The binder covered a patch of Blastocystis UFD1 (ubiquitin fusion degradation protein) made of an exposed strand edge, a short helix and neighbouring loops. Nothing here was measured: all structures and binding effects were computed predictions.

Target: MQKRDSEDEYGDKIILPEMAMAYINGTTAQYPLMFRISNGSQSSYCGVKEFSAPERNCYVPRWIMAKLRISPGDYLIVENLNLRKATFVKLKFRDGTFGELSNPRAILEIKLKNFSVLSKGDSITIEHLGKEYIIDIIDTQPDDVVVIVETDVEVDIEYAEVEKISPAIQEESDVTEPSPQIARFAE

Starting binder: MKLKSLSSASRNLRIFAYLLNADADEEKIQKAVDMIMDYIKEKFGDLSEEILEEFRDVIEEKLYNEEDVVIDVDDKFINGLLESEEEEEEQ

Co-folded model of the target and the binder:
């Protein structure tokens, strides 16, 4: 298995053509560059990995293509915009077993480096040791859409209750939230 | 003029349409034209039907000619379209 698929597909960074950088050059755009991509009715916010796509084309992570219900051959509006850095985010793991890993905070910090933007009300997916974990973005401050690149962010992590099918080790004390109250997303 | 006011309200925006890694067909081009026109109406407010038709014609031509559609408040594309419409109205 190539690690490239995990990093590119478990993140929110698109690949744009060189001319996209030329169009942005000389503007008052803030770096790192952030984008809103839209199919006309739905949109998603993202960062950019590189400007190496064939001209007139862009590459978009599959989960974003699924979210926007778009396919190869469709047109996409790509809008460069300035977004504020996050001061606070609240995340909820749908699968509470993530909290039972030996160091869930450290794993989360590593995986979130593949994301540039978090949007309140959206969900993202991270992968660890072959397992996918869906994370709901419950709250963000100061805006509903915030940048997490090169940012110290206070993170509140909530885990959904763990299934109680294995009574040998399943107790309420094992379902506690060991997550940190504060996390850093430094570059 | 409301076109000037619209221009000053959209600073720092770069908007362009990109094909998602495939050749487009006529149906997808027409959908893209509609999508971009809806975006223009949302961003720039009350534009005359004549201006909107000019935007549509230029955008459609660009997509059929495999040219980039780039929209910026201070871009020559937007300003050129608005400038052309003003000249035509005075005749």
């Amino acid at each position: 298995m190539q690690k490239r698929d995990s990093e590119d597909e478990y993140g929110d960074k698109i690949i744009l053509p060189e001319m996209a950088m030329a169009y942005i050059n000389g503007t008052t755009a803030q770096y790192p560059l952030m984008f809103r991509i839209s199919n006309g009715s739905q949109s998603s916010y993202c960062g950019v990995k590189e400007f190496s796509a064939p001209e007139r084309n862009c590459y978009v992570p599959r989960w974003i293509m699924a979210k926007l219900r778009i396919s190869p051959g469709d047109y996409l509006i790509v809008e460069n915009l300035n977004l504020r850095k996050a001061t606070f985010v609240k995340l909820k793991f749908r699968d509470g077993t993530f909290g039972e890993l030996s160091n869930p905070r450290a794993i989360l910090e590593i995986k979130l480096k593949n994301f540039s933007v978090l949007s309140k009300g959206d969900s993202i997916t991270i992968e660890h040791l072959g397992k996918e974990y869906i994370i709901d973005i419950i709250d963000t401050q100061p805006d509903d859409v915030v940048v997490i690149v090169e940012t110290d962010v206070e993170v509140d992590i909530e885990y959904a209750e763990v299934e109680k099918i294995s009574p040998a080790i399943q107790e309420e004390s094992d379902v506690t939230e060991p997550s940190p109250q504060i996390a850093r997303f430094a570059e | 003029m409301k076109l000037k006011s619209l221009s000053s309200a959209s600073r720092n925006l770069r908007i362009f349409a990109y094909l998602l890694n495939a050749d487009a067909d006529e149906e997808k081009i027409q959908k893209a034209v509609d999508m971009i026109m809806d975006y223009i109406k949302e961003k720039f407010g009350d534009l005359s039907e004549e201006i909107l038709e000019e935007f549509r014609d230029v955008i459609e031509e660009k997509l059929y000619n495999e040219e980039d559609v780039v929209i910026d408040v201070d871009d020559k594309f937007i300003n050129g379209l608005l400038e052309s419409e003003e000249e035509e109205e005075e005749q």

Each mutant was built on and compared with the template, the best design so far. Mutations always refer to the binder.

The first mutant combined Y18A and L63V. Y18, on the binder's first strand, lay against target L16, P17, A20, R56, C58 and V78, while helical L63 touched target Y75. Predicted binding was weaker. A18 kept only its backbone hydrogen bond to target L76, and V63 hardly reached Y75, so lost packing was the likely cost.

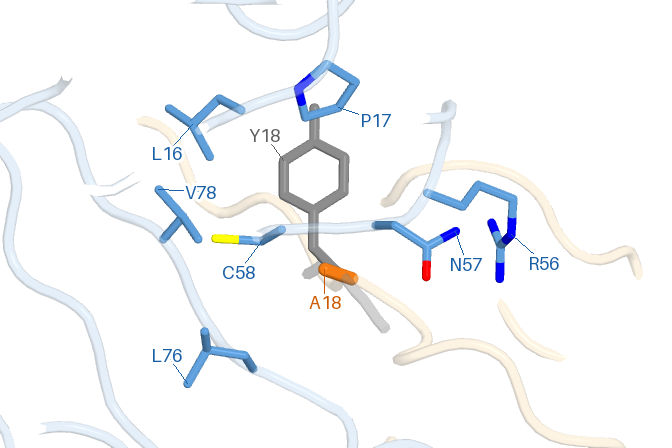
Y18A near target P17, C58 and V78, with the old side chain gray, the new one orange and target residues blue. Here and below, any dashes link polar atoms that lie close in one sampled model; the text goes by what most predictions agree on, which may be fewer bonds.

L13R, F16K and K28Y came next. Loop residue L13 touched target E79, strand residue F16 touched target V78, and helical K28 formed a salt bridge with target D74. The mutant scored far below the template. The pose shifted, R13 found no steady partner and the salt bridge vanished. K16 lay against target Y23, probably a poorly suited setting for a charge.

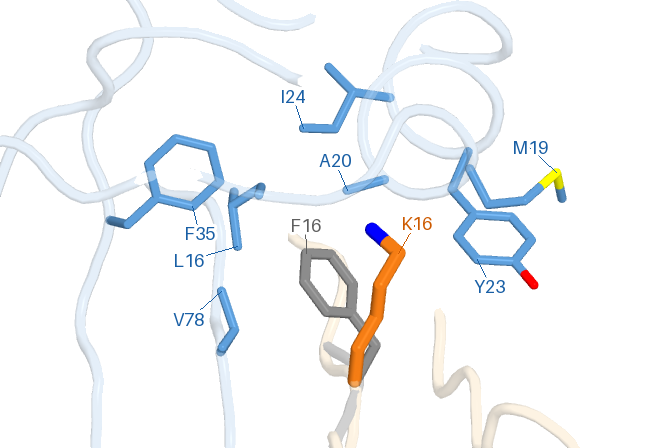
F16K among target M19, Y23, I24 and V78.

R14Y and A32F replaced a strand arginine, backbone-bonded to target N80 and touching T27, and a helical alanine facing target Y75. Predicted binding weakened. F32 reached target Y75 and L76, but Y14 lost the N80 bond. Either bulky ring may have disturbed the strand pairing.

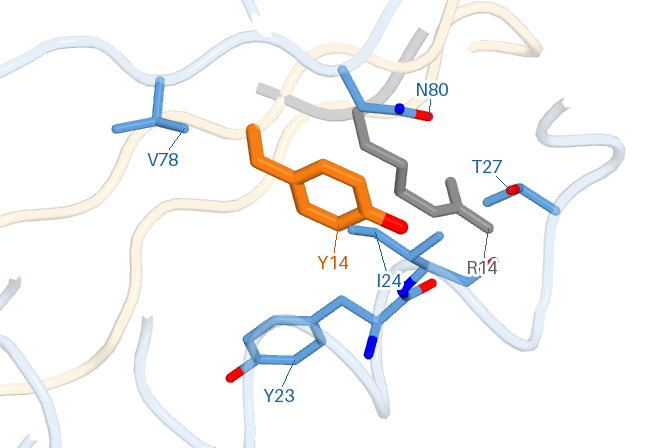
R14Y near target T27 and N80.

M35L was paired with E66P. Helical M35 rested on target N39, G40 and Y75 through I77, and loop residue E66 held target R56 by a salt bridge and a backbone hydrogen bond. This mutant scored far below the template. No reliable pose emerged, leaving the cause open, although leucine is shorter than methionine and proline lacks both charge and a backbone NH.

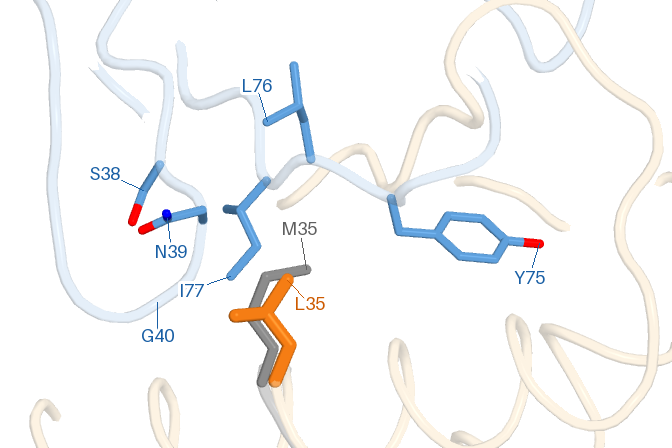
M35L near target N39, G40, Y75 and I77.

L20V and N21G altered the end of the first strand, where L20 touched target V60, I70, S71, D74 and L76, and N21 touched target Y59. Predicted binding was stronger, and the mutant became the template. V20 settled against target M65 and L76, while G21 gained a backbone hydrogen bond to target C58. Valine's strand preference and glycine's flexibility may have eased the fit.

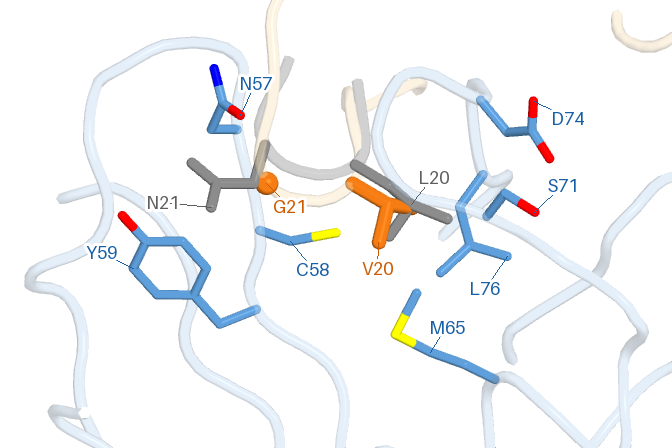
L20V and N21G near target C58, M65 and L76.

Y18V and L19E followed. Y18 still lay across target P17, C58, V78 and their neighbours, and L19 touched target N57 and Y75. Predicted binding was much weaker. Both positions kept their backbone bonds, but V18 packed only against C58 and E19 lost its packing, suggesting that strand pairing alone was insufficient.

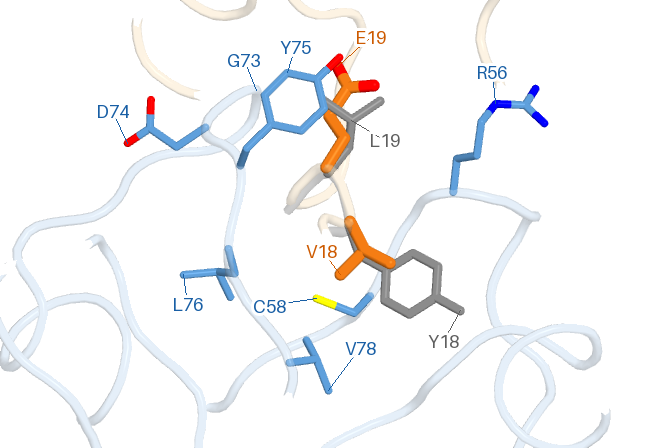
Y18V and L19E near target R56, C58 and Y75.

N12D, I15A and Y18L changed a loop residue with no steady contact, a strand residue touching target E79, and the same broadly packed tyrosine. The mutant scored above the template and replaced it. D12 remained free, A15 still touched E79, and L18 retained target P17, R56, C58 and V78. Leucine apparently preserved packing that alanine and valine could not, though the gain could not be assigned to one mutation.

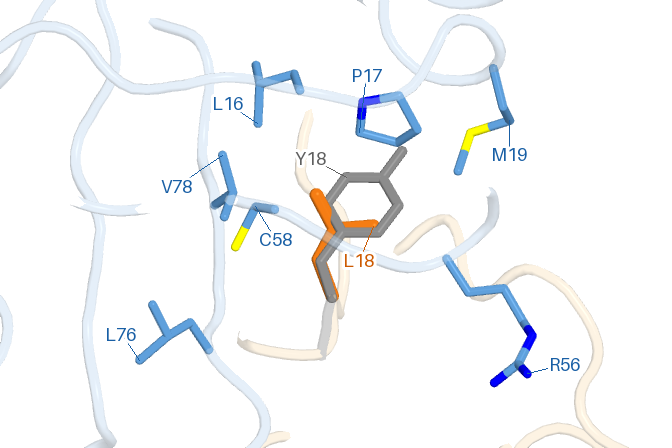
Y18L among target P17, R56, C58 and V78.

R14V and L19K were then tried on the strand. R14 now touched target T27 and A29 and hydrogen-bonded to N80 and N82; L19 touched target R56, N57, G73 and Y75. Predicted binding strengthened, and both were carried forward. V14 met target I24 and kept the N80 backbone bond, while binder R11 paired with the backbone of target T28. K19 still packed against N57 and Y75, plausibly because lysine has a longer nonpolar stem than glutamate.

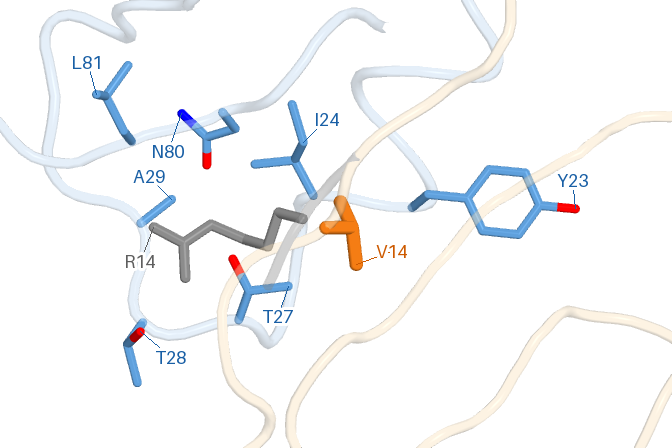
R14V near target I24, T27 and N80.

F16I was combined with D75G. F16 now sat against target M19, A20, Y23 and I24, whereas binder loop residue D75 had no steady partner. Predicted binding was essentially unchanged, and the template stayed. I16 kept all but I24 and G75 remained free, suggesting that an aromatic ring was unnecessary at 16.

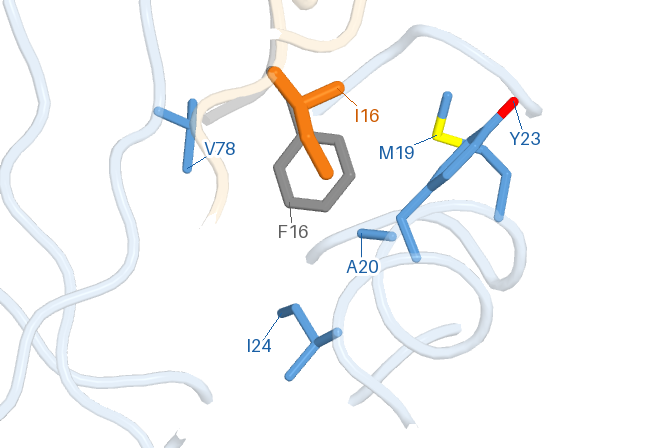
F16I against target M19, A20, Y23 and I24.

A22G and Q30E changed a loop alanine touching target P72 and a helical glutamine without steady contacts. The mutant scored level with the template and was not kept. G22 only grazed P72 and E30 found no partner, so the alanine's methyl probably contributed little.

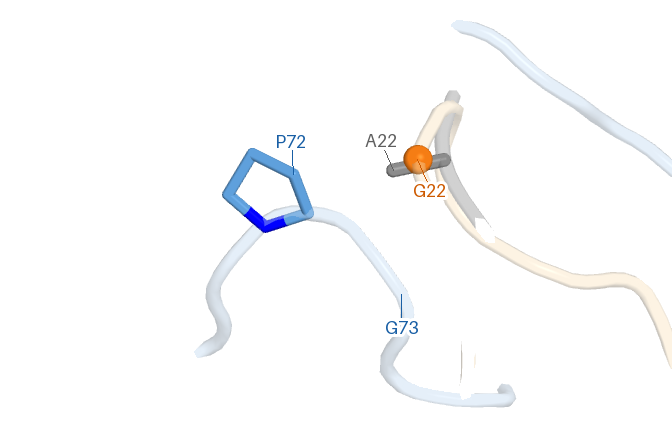
A22G beside target P72 and G73.

A22G returned with L13N and A17I. A22 touched target P72, L13 lay on target T28, A29, N80 and L81, and strand residue A17 skimmed target Y75 and L76. Predicted binding hardly moved, leaving the template in place. N13 hydrogen-bonded to target E79 and I17 packed against Y75 and I77, perhaps offsetting the loss of binder R11's bond to T28.

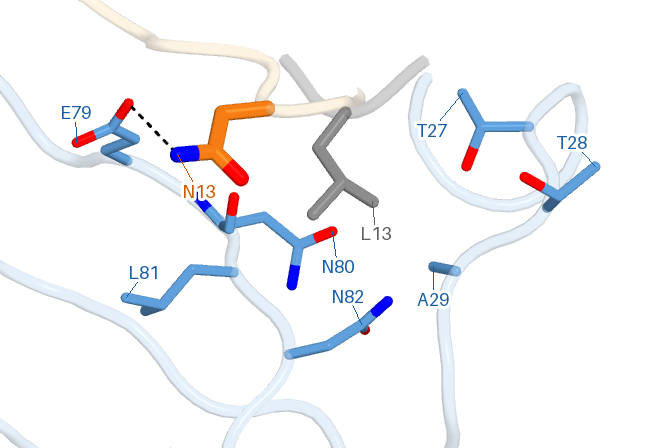
L13N near target A29, E79 and L81.

L18I and N79I replaced the leucine on target P17, R56, C58 and V78 and a loop asparagine with no steady contact. The result was a tie, and neither was adopted. I18 traded P17 for target N57, and I79 reached target Y23. An aliphatic side chain of leucine's size seemed sufficient at 18.

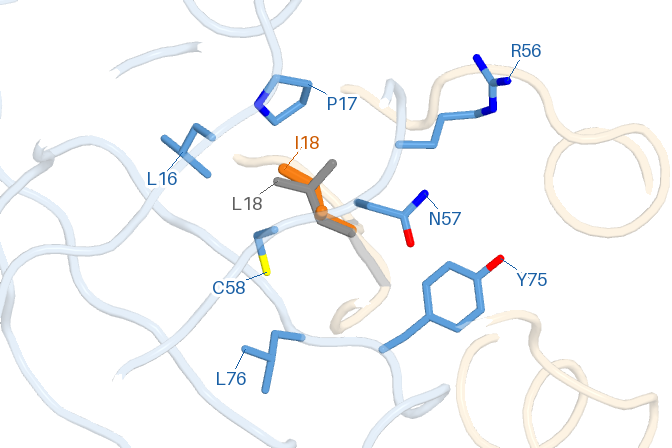
L18I near target P17, N57 and C58.

A9L and A24E changed loop alanines that grazed target G26 and packed on target Y75, respectively. Predicted binding fell far below the template's. Neither new side chain held a steady contact, and binder R11 and L13 lost contacts with target T27 through A29. A charge may have been unwelcome beside Y75, but the mutations were not tested separately.

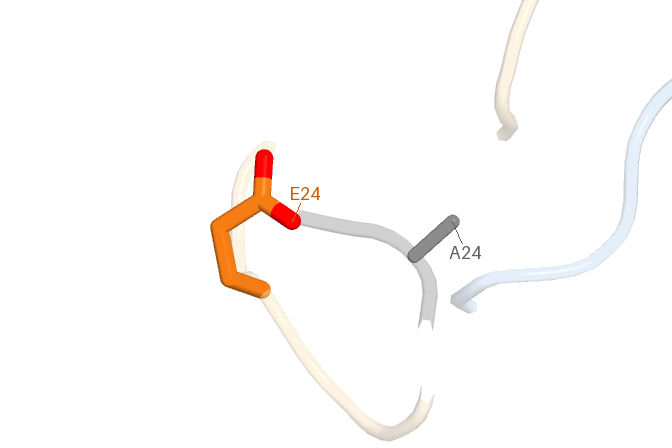
A24E with the old binder overlaid on the new pose and no target residue near enough to draw.

V14I, F16L and N79I came together. V14 touched target I24, F16 touched target M19, A20, Y23 and I24, and N79 was free. The mutant scored on a par with the template, which was retained. L16 gave up Y23 and I24, while I14 covered both and I79 touched Y23, so nonpolar packing was apparently just redistributed.

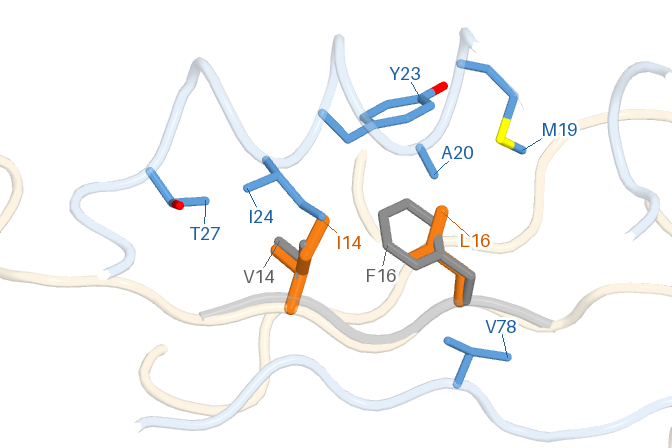
V14I and F16L near target M19, Y23 and I24.

L18F and K28F replaced the leucine on target P17, R56, C58 and V78 and the lysine bridging to target D74. Predicted binding was far weaker. F18 made broad contacts like the original tyrosine, but F28 could not form the salt bridge, and binder A22 and A24 lost target P72 and Y75. As with K28Y, removing the lysine was a plausible cause, though never isolated.

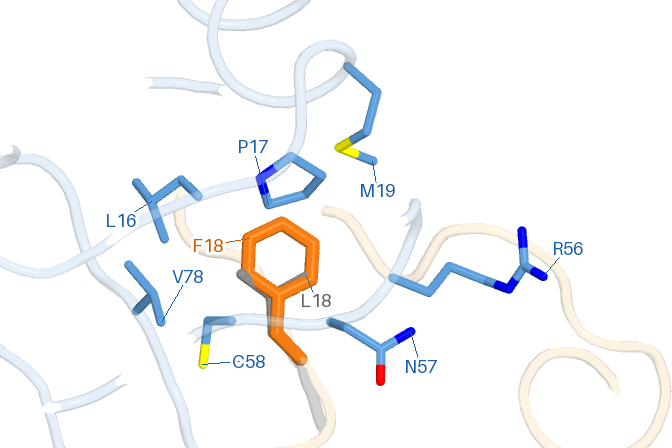
L18F among target L16, P17, C58 and V78.

The best design carried N12D, R14V, I15A, Y18L, L19K, L20V and N21G. It scored far above the start, with a confidently predicted interface.

Final binder: MKLKSLSSASRDLVAFALKVGADADEEKIQKAVDMIMDYIKEKFGDLSEEILEEFRDVIEEKLYNEEDVVIDVDDKFINGLLESEEEEEEQ

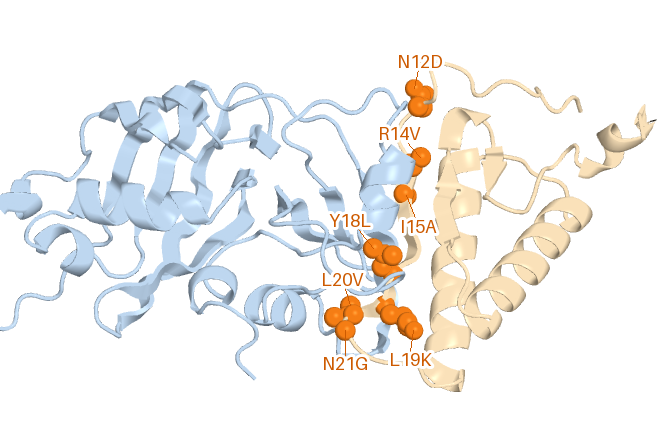
The final complex, with the target pale blue, the binder pale orange and side chains differing from the start as orange spheres.

The predictions favored a binder strand spanning positions 14 to 21, backbone-bonded to target N80, V78, L76, D74 and G73 on one side and R56 and C58 on the other. Its side chains did best as valine or isoleucine at 14, phenylalanine, isoleucine or leucine at 16, and leucine or isoleucine at 18, covering nonpolar surface from the target's short helix to V78. Lysine at 19, valine at 20 and glycine at 21 completed it. Around that strand, the best design kept binder A24, A32, M35 and L63 on target Y75, and salt bridges from binder K28, K43 and D68 to target D74, E79 and R56.

The predictions disfavored mutants with tyrosine at 14, lysine at 16, alanine or valine at 18, glutamate at 19 or 24, a ring at 28, or M35L with E66P. Each came with other mutations, so these were cautions rather than isolated effects.